An exposed phenylalanine, set in a helix rich in aspartate and glutamate, was the most distinctive residue of the site on the target, a DUF6980 family protein from Cellvibrionales. An 89-residue minibinder was varied against this site, one substitution at a time. All structures were modelled, and every effect on binding was predicted from them rather than measured.

Target sequence: MFNASVKMISNHCCEKMRSNLGTDIAIKYIPKFREYGVLILDGGSSFQEIDFCPWCGSKLPDSLRDEWFEIVFDKMGLDSSDDPGVPENMKSDLWWIQGNID

Starting binder sequence: NPPLQRKPVRLYGAEELSAKEKRRVENLLQYAALGDEKRAERYKAYLMSGYYQSIEVEELERTPEASFFRVRITRFSGEVVEVIGEVEN

Predicted starting complex, target first:
């Protein structure tokens, strides 16, 4: 039976979400944080997390950004998100996909 | 790279903060109280990149027992929340 959680994470909630990510449309997905957001039009790169898909209306997974920074800053004692000491699996979705699949 | 030894943090005036927001403020104040300016600035930058329009932290007082900070958060809505944080030594 297809696992709905794996489908949401791997293929996103719907075809429109998947096809619009990575384009000029102002919806962004950050795999290492499992975070969806919209760009704020303030002349910079600010971005605001969203809770639901604007096309299909599905509830999006909670962001893992807080958890990511606690691991890197608190547990590993690093002081930059781009520190070379950040494990490779934490530069992508692997650090949280593996935990979910196990 | 020693793990952070977290100190007790007490927040005053935090009624308008969610549990996640309280945790974020506590984390920021842990770094500020340690004098870890690089981690504090990087953590503040991460919060501003996804959650808040601005965050200001002002050290109010350091005693042998605790450090006290004022934290002012401006949400993307423009709403301002101000809390006082006490970090035990």
């Amino acid at each position: 039976m297809f696992n709905a959680s794996v489908k949401m994470i791997s293929n996103h909630c719907c075809e429109k979400m998947r096809s619009n990510l990575g384009t000029d449309i102002a919806i962004k997905y950050i795999p290492k944080f499992r975070e969806y957001g919209v760009l704020i039009l303030d002349g910079g790169s600010s971005f605001q997390e969203i809770d639901f898909c604007p096309w299909c209306g599905s509830k999006l997974p909670d962001s893992l950004r807080d958890e990511w920074f606690e691991i890197v800053f608190d547990k590993m004692g690093l002081d930059s998100s781009d520190d070379p000491g950040v494990p490779e699996n934490m530069k992508s979705d692997l650090w949280w996909i593996q935990g979910n699949i196990d | 790279n020693p793990p952070l030894q977290r100190k007790p943090v007490r927040l005053y005036g935090a009624e308008e903060l969610s549990a996640k927001e309280k945790r974020r403020v506590e984390n920021l104040l842990q770094y500020a109280a340690l004098g870890d300016e690089k981690r504090a600035e990087r953590y503040k930058a991460y919060l501003m990149s996804g959650y808040y329009q601005s965050i200001e932290v002002e050290e109010l007082e350091r005693t042998p027992e605790a450090s006290f900070f004022r934290v002012r958060i401006t949400r993307f809505s423009g709403e301002v929340v101000e809390v006082i944080g006490e970090v035990e030594n």

In the starting design, which served as the initial lead, that phenylalanine, target Phe73, was surrounded by binder Tyr31, Arg39, Arg42 and Tyr43. Arginines on the binder's first helix paired with target Asp66 and Glu70, while the loop after its second helix met target Arg65 and the strand bearing Phe47.

The first step, M48E, replaced a methionine in the binder's second helix that only grazed target Ser46. Following this substitution, the binder was predicted to bind about as strongly as before, and the lead was unchanged. The glutamate remained just as peripheral, which probably explained the tolerance, although binder Lys20 gained a salt bridge to target Asp62.

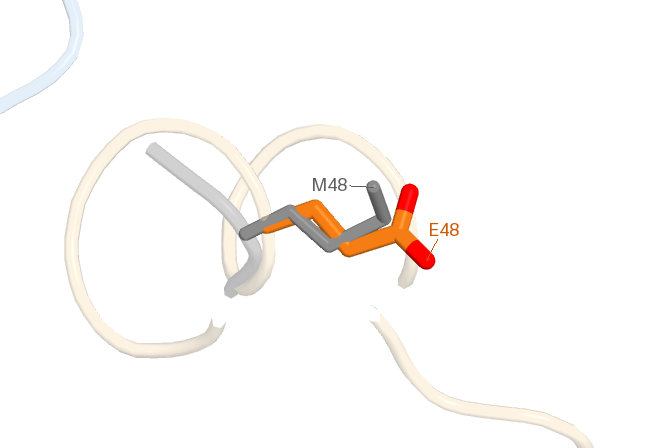
The M48E site, with the old side chain in gray and the new in orange; target residues, otherwise blue, are too distant to appear. Dashes in these pictures mark polar contacts in a single prediction; some don't hold up in repeat predictions, and the text doesn't count them.

K20H altered a first-helix lysine that lay at the margin of target Asp62 and Asp66. With histidine in place, the binder was predicted to underperform the current lead. The variant could not be placed confidently on the target, so no contacts were available to explain the loss.

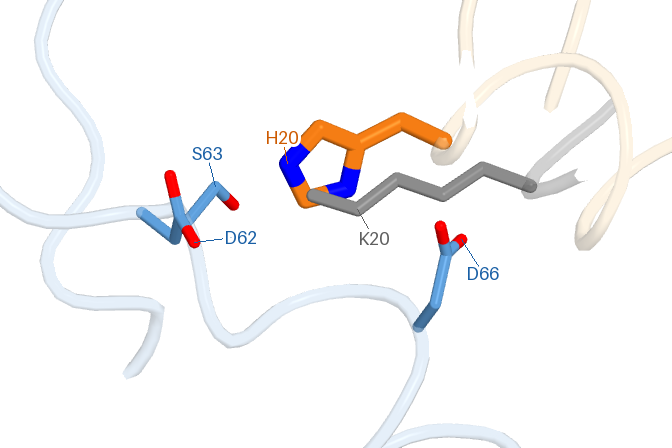
K20H beside target Asp62, Ser63 and Asp66.

G50P replaced a loop glycine that brushed target Phe47, Gln48, Glu49 and Arg65. The model estimated that it greatly boosted binding, and the variant became the current lead. The proline rested against target Phe47 and Arg65 and formed a backbone-to-backbone hydrogen bond with Glu49. Binder Tyr46 also shifted, trading its packing on target Arg65 and hydrogen bond to Asp66 for contacts with Phe73 and Ser81. Proline restricts the backbone where glycine leaves it free, and probably held the loop in a shape suited to the target strand.

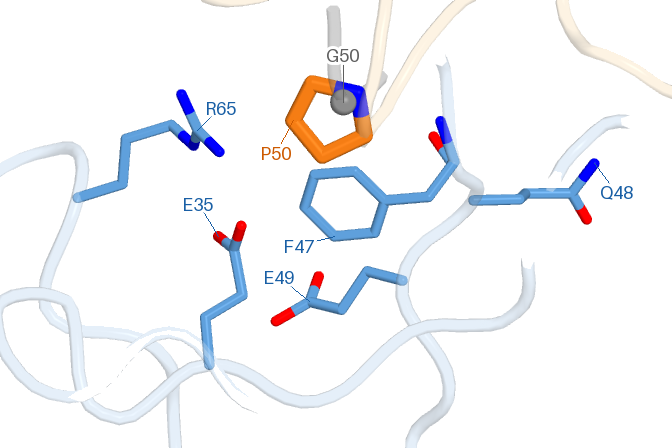
G50P with target Glu35, Phe47, Gln48, Glu49 and Arg65.

P50V exchanged that proline, with its contacts to target Phe47, Glu49 and Arg65, for valine. The prediction for this variant was that it bound far worse. No reliable arrangement of the complex emerged, suggesting that a similarly sized nonpolar group could not stand in for the ring.

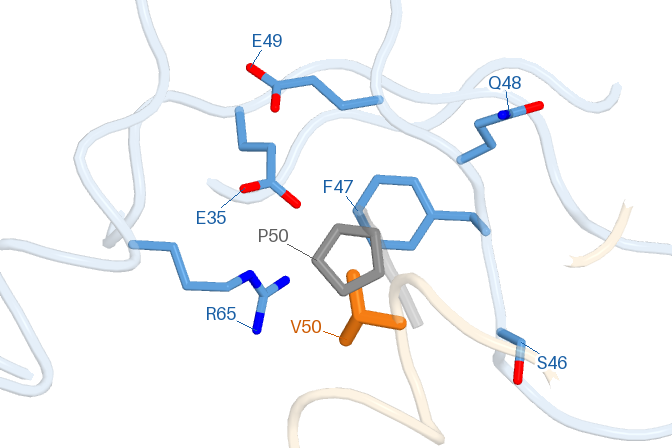
P50V with target Glu35, Ser46, Phe47, Gln48, Glu49 and Arg65.

R24Y replaced a first-helix arginine that lay against target Asp66 and formed a salt bridge with it. Following this substitution, the binder was predicted to bind far more weakly. Its position on the target was uncertain, but the loss of a positive partner for the aspartate was a plausible cause.

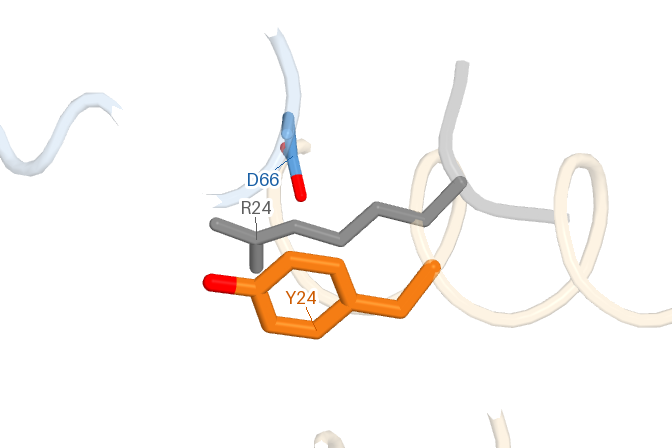
R24Y opposite target Asp66.

Y51W enlarged a loop tyrosine that hydrogen-bonded to target Glu35 and Ser63 and leaned on Glu49 and Arg65. With tryptophan in place, the binder was predicted to outperform the current lead, and it was carried forward. The indole kept the packing, extended it to target Asp66, and replaced the earlier hydrogen bonds with one to Glu49. Its broader face probably covered this patch better, even though binder Asn27 ceased to pack against target Glu70.

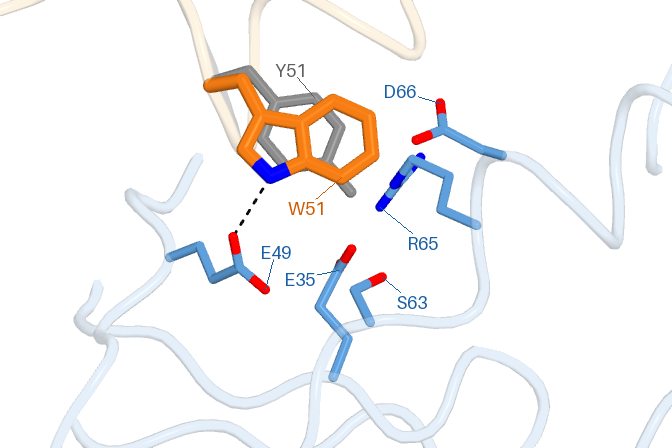
Y51W among target Glu35, Glu49, Ser63, Arg65 and Asp66.

P50V was then tried beside the new tryptophan, where the proline still engaged target Phe47, Glu49 and Arg65. The model estimated that it sharply diminished binding. Valine retained only the contact with target Arg65, and elsewhere binder Lys20 lost its salt bridge to target Asp62, while binder Tyr31 and Arg39 lost contacts with target Phe73. Releasing the loop from the strand appeared to unsettle the wider interface.

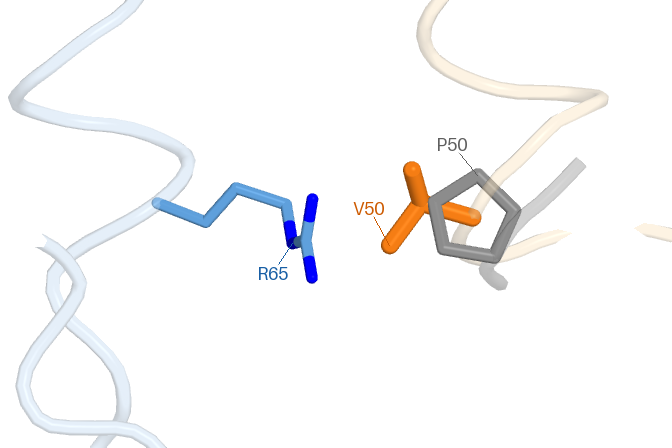
P50V near target Arg65, with the previous binder superimposed on the new placement.

K20Y replaced the lysine that, in the current lead, formed a salt bridge with target Asp62. For this variant, the computed result was much poorer binding. Tyrosine touched and hydrogen-bonded to the aspartate, but binder Tyr31 and Arg39 drew away from target Phe73. Together with the histidine result, this suggested that the position needed a flexible, positively charged side chain.

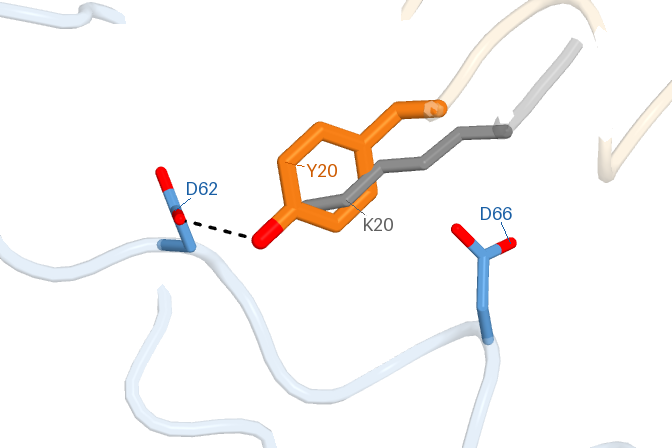
K20Y beside target Asp62 and Asp66.

S49N changed a loop serine that hydrogen-bonded to the backbone of target Phe47. Following this substitution, predicted binding was about as strong as before, and serine was kept. Asparagine preserved that bond, added packing against target Ser46 and Phe47, and bonded through its backbone to Arg65. The shared hydrogen bond may have been what mattered, since the additions brought no evident benefit.

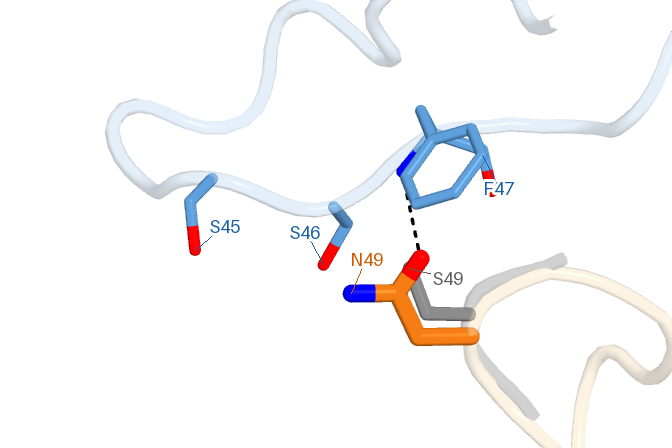
S49N alongside target Ser45, Ser46 and Phe47.

Y46N shortened a second-helix tyrosine that contacted target Phe69, Phe73 and Ser81 and bonded through its backbone to Arg65. With asparagine in place, the binder was predicted to surpass the current lead, which it then replaced. The smaller residue hydrogen-bonded to target Arg65 and sat against Arg65 and Phe69, giving up Phe73 and Ser81. A compact amide may have fitted beside the arginine more easily than the bulky ring.

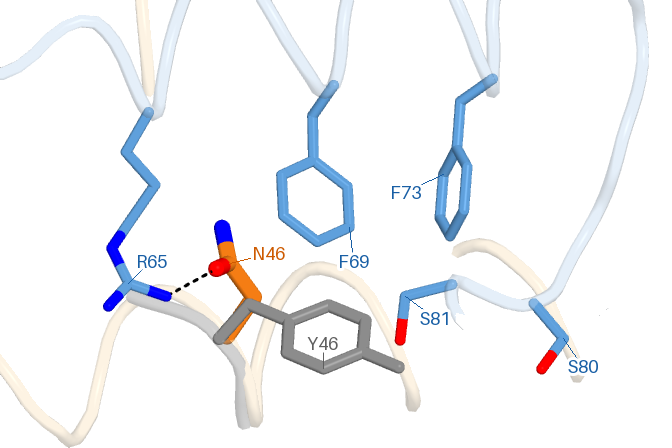
Y46N with target Arg65, Phe69, Phe73, Ser80 and Ser81.

R24Y was repeated on this lead, in which the arginine still paired with target Asp66. The model estimated that it severely reduced binding. Once more the complex could not be modelled with confidence, and the intervening substitutions had apparently not relieved the dependence on arginine.

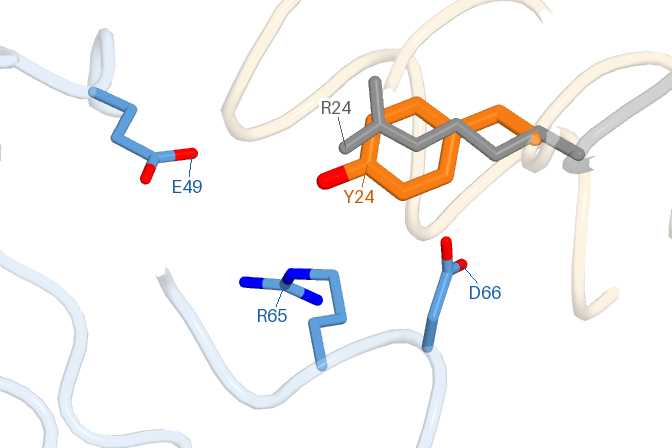
R24Y with target Glu49, Arg65 and Asp66.

Y43F removed the hydroxyl from a second-helix tyrosine lying against target Phe69 and Phe73. The verdict on this variant was essentially unchanged predicted binding, and it was not adopted. Phenylalanine kept both contacts, implying that the aromatic ring did the work.

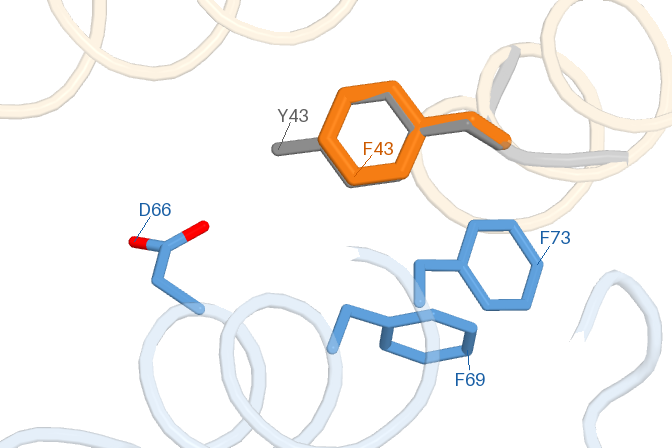
Y43F with target Asp66, Phe69 and Phe73.

P50E placed an acid at the loop proline, which now touched target Glu35, Glu49 and Arg65 and retained its backbone bond to Glu49. Following this substitution, the binder was expected to bind far more weakly. Glutamate formed a salt bridge with target Arg65 and reached Phe69, but the backbone bond vanished, as did the pairing of binder Lys20 with target Asp62 and the packing of binder Tyr31. As with valine, the likely cost was the loop's shape, for which a new charge pair did not compensate.

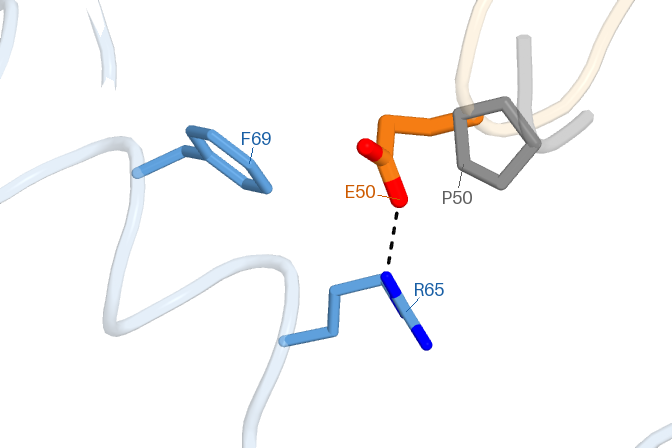
P50E with target Arg65 and Phe69, the previous binder being overlaid on the new placement.

R6Y replaced an arginine in the binder's amino-terminal loop that formed a salt bridge with target Asp74. With tyrosine in place, the binder roughly matched the current lead in predicted binding, and arginine was retained. The tyrosine lay against the same aspartate and hydrogen-bonded to it, while binder Pro3 met target Lys75. These contacts may have offset the lost charge.

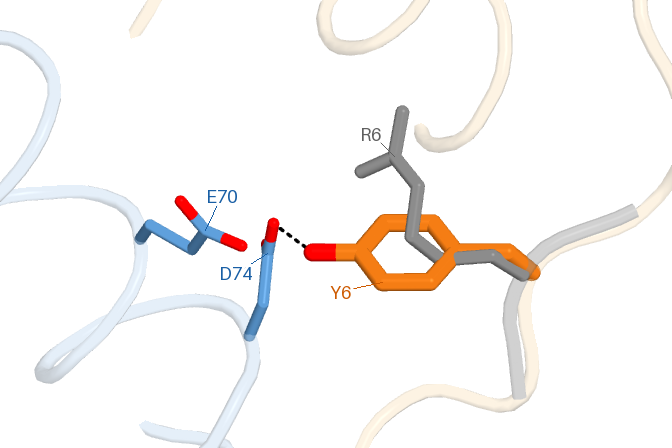
R6Y near target Glu70 and Asp74.

L47E changed a second-helix leucine that scarcely reached target Asp66. The model estimated that it greatly weakened binding. The glutamate found no stable partner on the target, and binder Lys20, Ser49 and Trp51 lost their polar bonds to target Asp62, Phe47 and Glu49, respectively. The leucine may have supported the binder's own structure, or the new charge may have been repelled by the acidic surface.

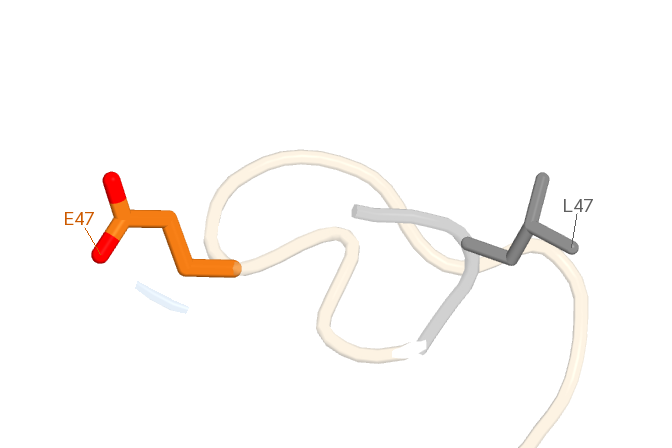
L47E, with the previous binder superimposed on the new placement and no target residue near enough to be drawn.

R24K substituted lysine for the arginine paired with target Asp66. This variant, by prediction, bound much worse. Lysine kept both the packing and the salt bridge, so its own contacts did not explain the decline. However, binder Trp51 lost contact with target Asp66, binder Tyr43 with target Phe73, and binder Arg42 its salt bridge to target Asp79. Arginine's broad guanidinium group may have fixed a geometry that neither lysine nor tyrosine could reproduce.

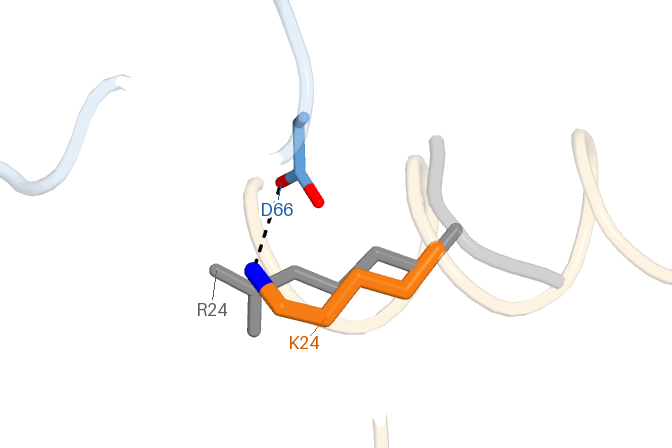
R24K opposite target Asp66.

R23K made the same exchange at the neighbouring arginine, which formed salt bridges with target Glu67 and Glu70. Following this substitution, the binder was predicted to bind about as well as before, and the lead stood. Lysine barely reached target Glu70, and binder Asn27 lost its hydrogen bond to that residue. These bridges perhaps contributed little, as is common for charge pairs exposed to water, or new contacts such as that between binder Arg39 and the backbone of target Gly77 made up for them.

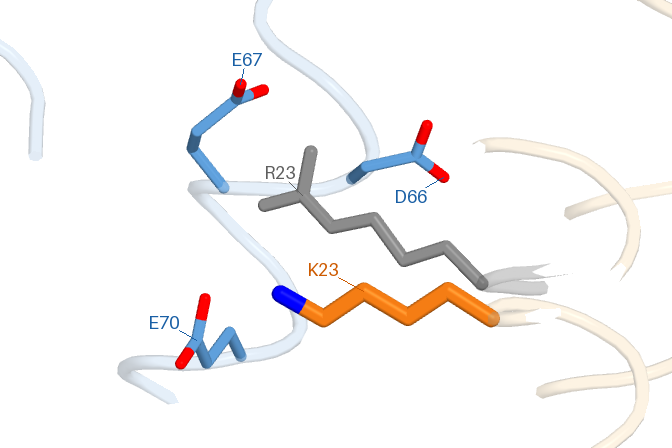
R23K with target Asp66, Glu67 and Glu70.

The best design overall carried G50P, Y51W and Y46N, and was predicted to bind far better than the starting binder, with a confidently modelled interface.

Final binder sequence: NPPLQRKPVRLYGAEELSAKEKRRVENLLQYAALGDEKRAERYKANLMSPWYQSIEVEELERTPEASFFRVRITRFSGEVVEVIGEVEN

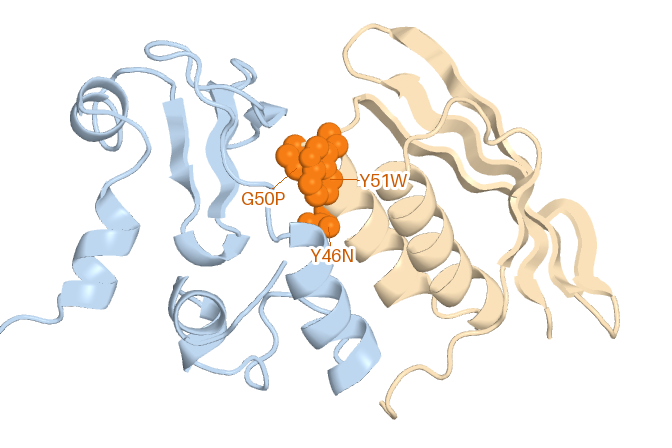
The final complex, with the target in pale blue, the binder in pale orange and the side chains that differ from the start as orange spheres.

Taken together, the predictions favored a binder fitted closely around target Arg65 and the adjacent strand. This called for proline at binder position 50, whose backbone bonded to target Glu49, a broad tryptophan at binder position 51 and a compact asparagine at 46. On the binder's first helix, they favored lysine at 20 opposite target Asp62 and specifically arginine at 24 opposite target Asp66. Either tyrosine or phenylalanine at binder position 43 served against target Phe69 and Phe73; binder Tyr31, Arg39 and Arg42 completed that cover, although they were never varied.

Binder positions 6, 23, 48 and 49 tolerated the one alternative tried at each. The predictions disfavored replacing the loop proline, putting rings at positions 20 or 24, and exchanging Leu47 for an acid. They also cautioned against judging a substitution by its own contacts, since a salt bridge gained or preserved was not enough when the surrounding interface loosened.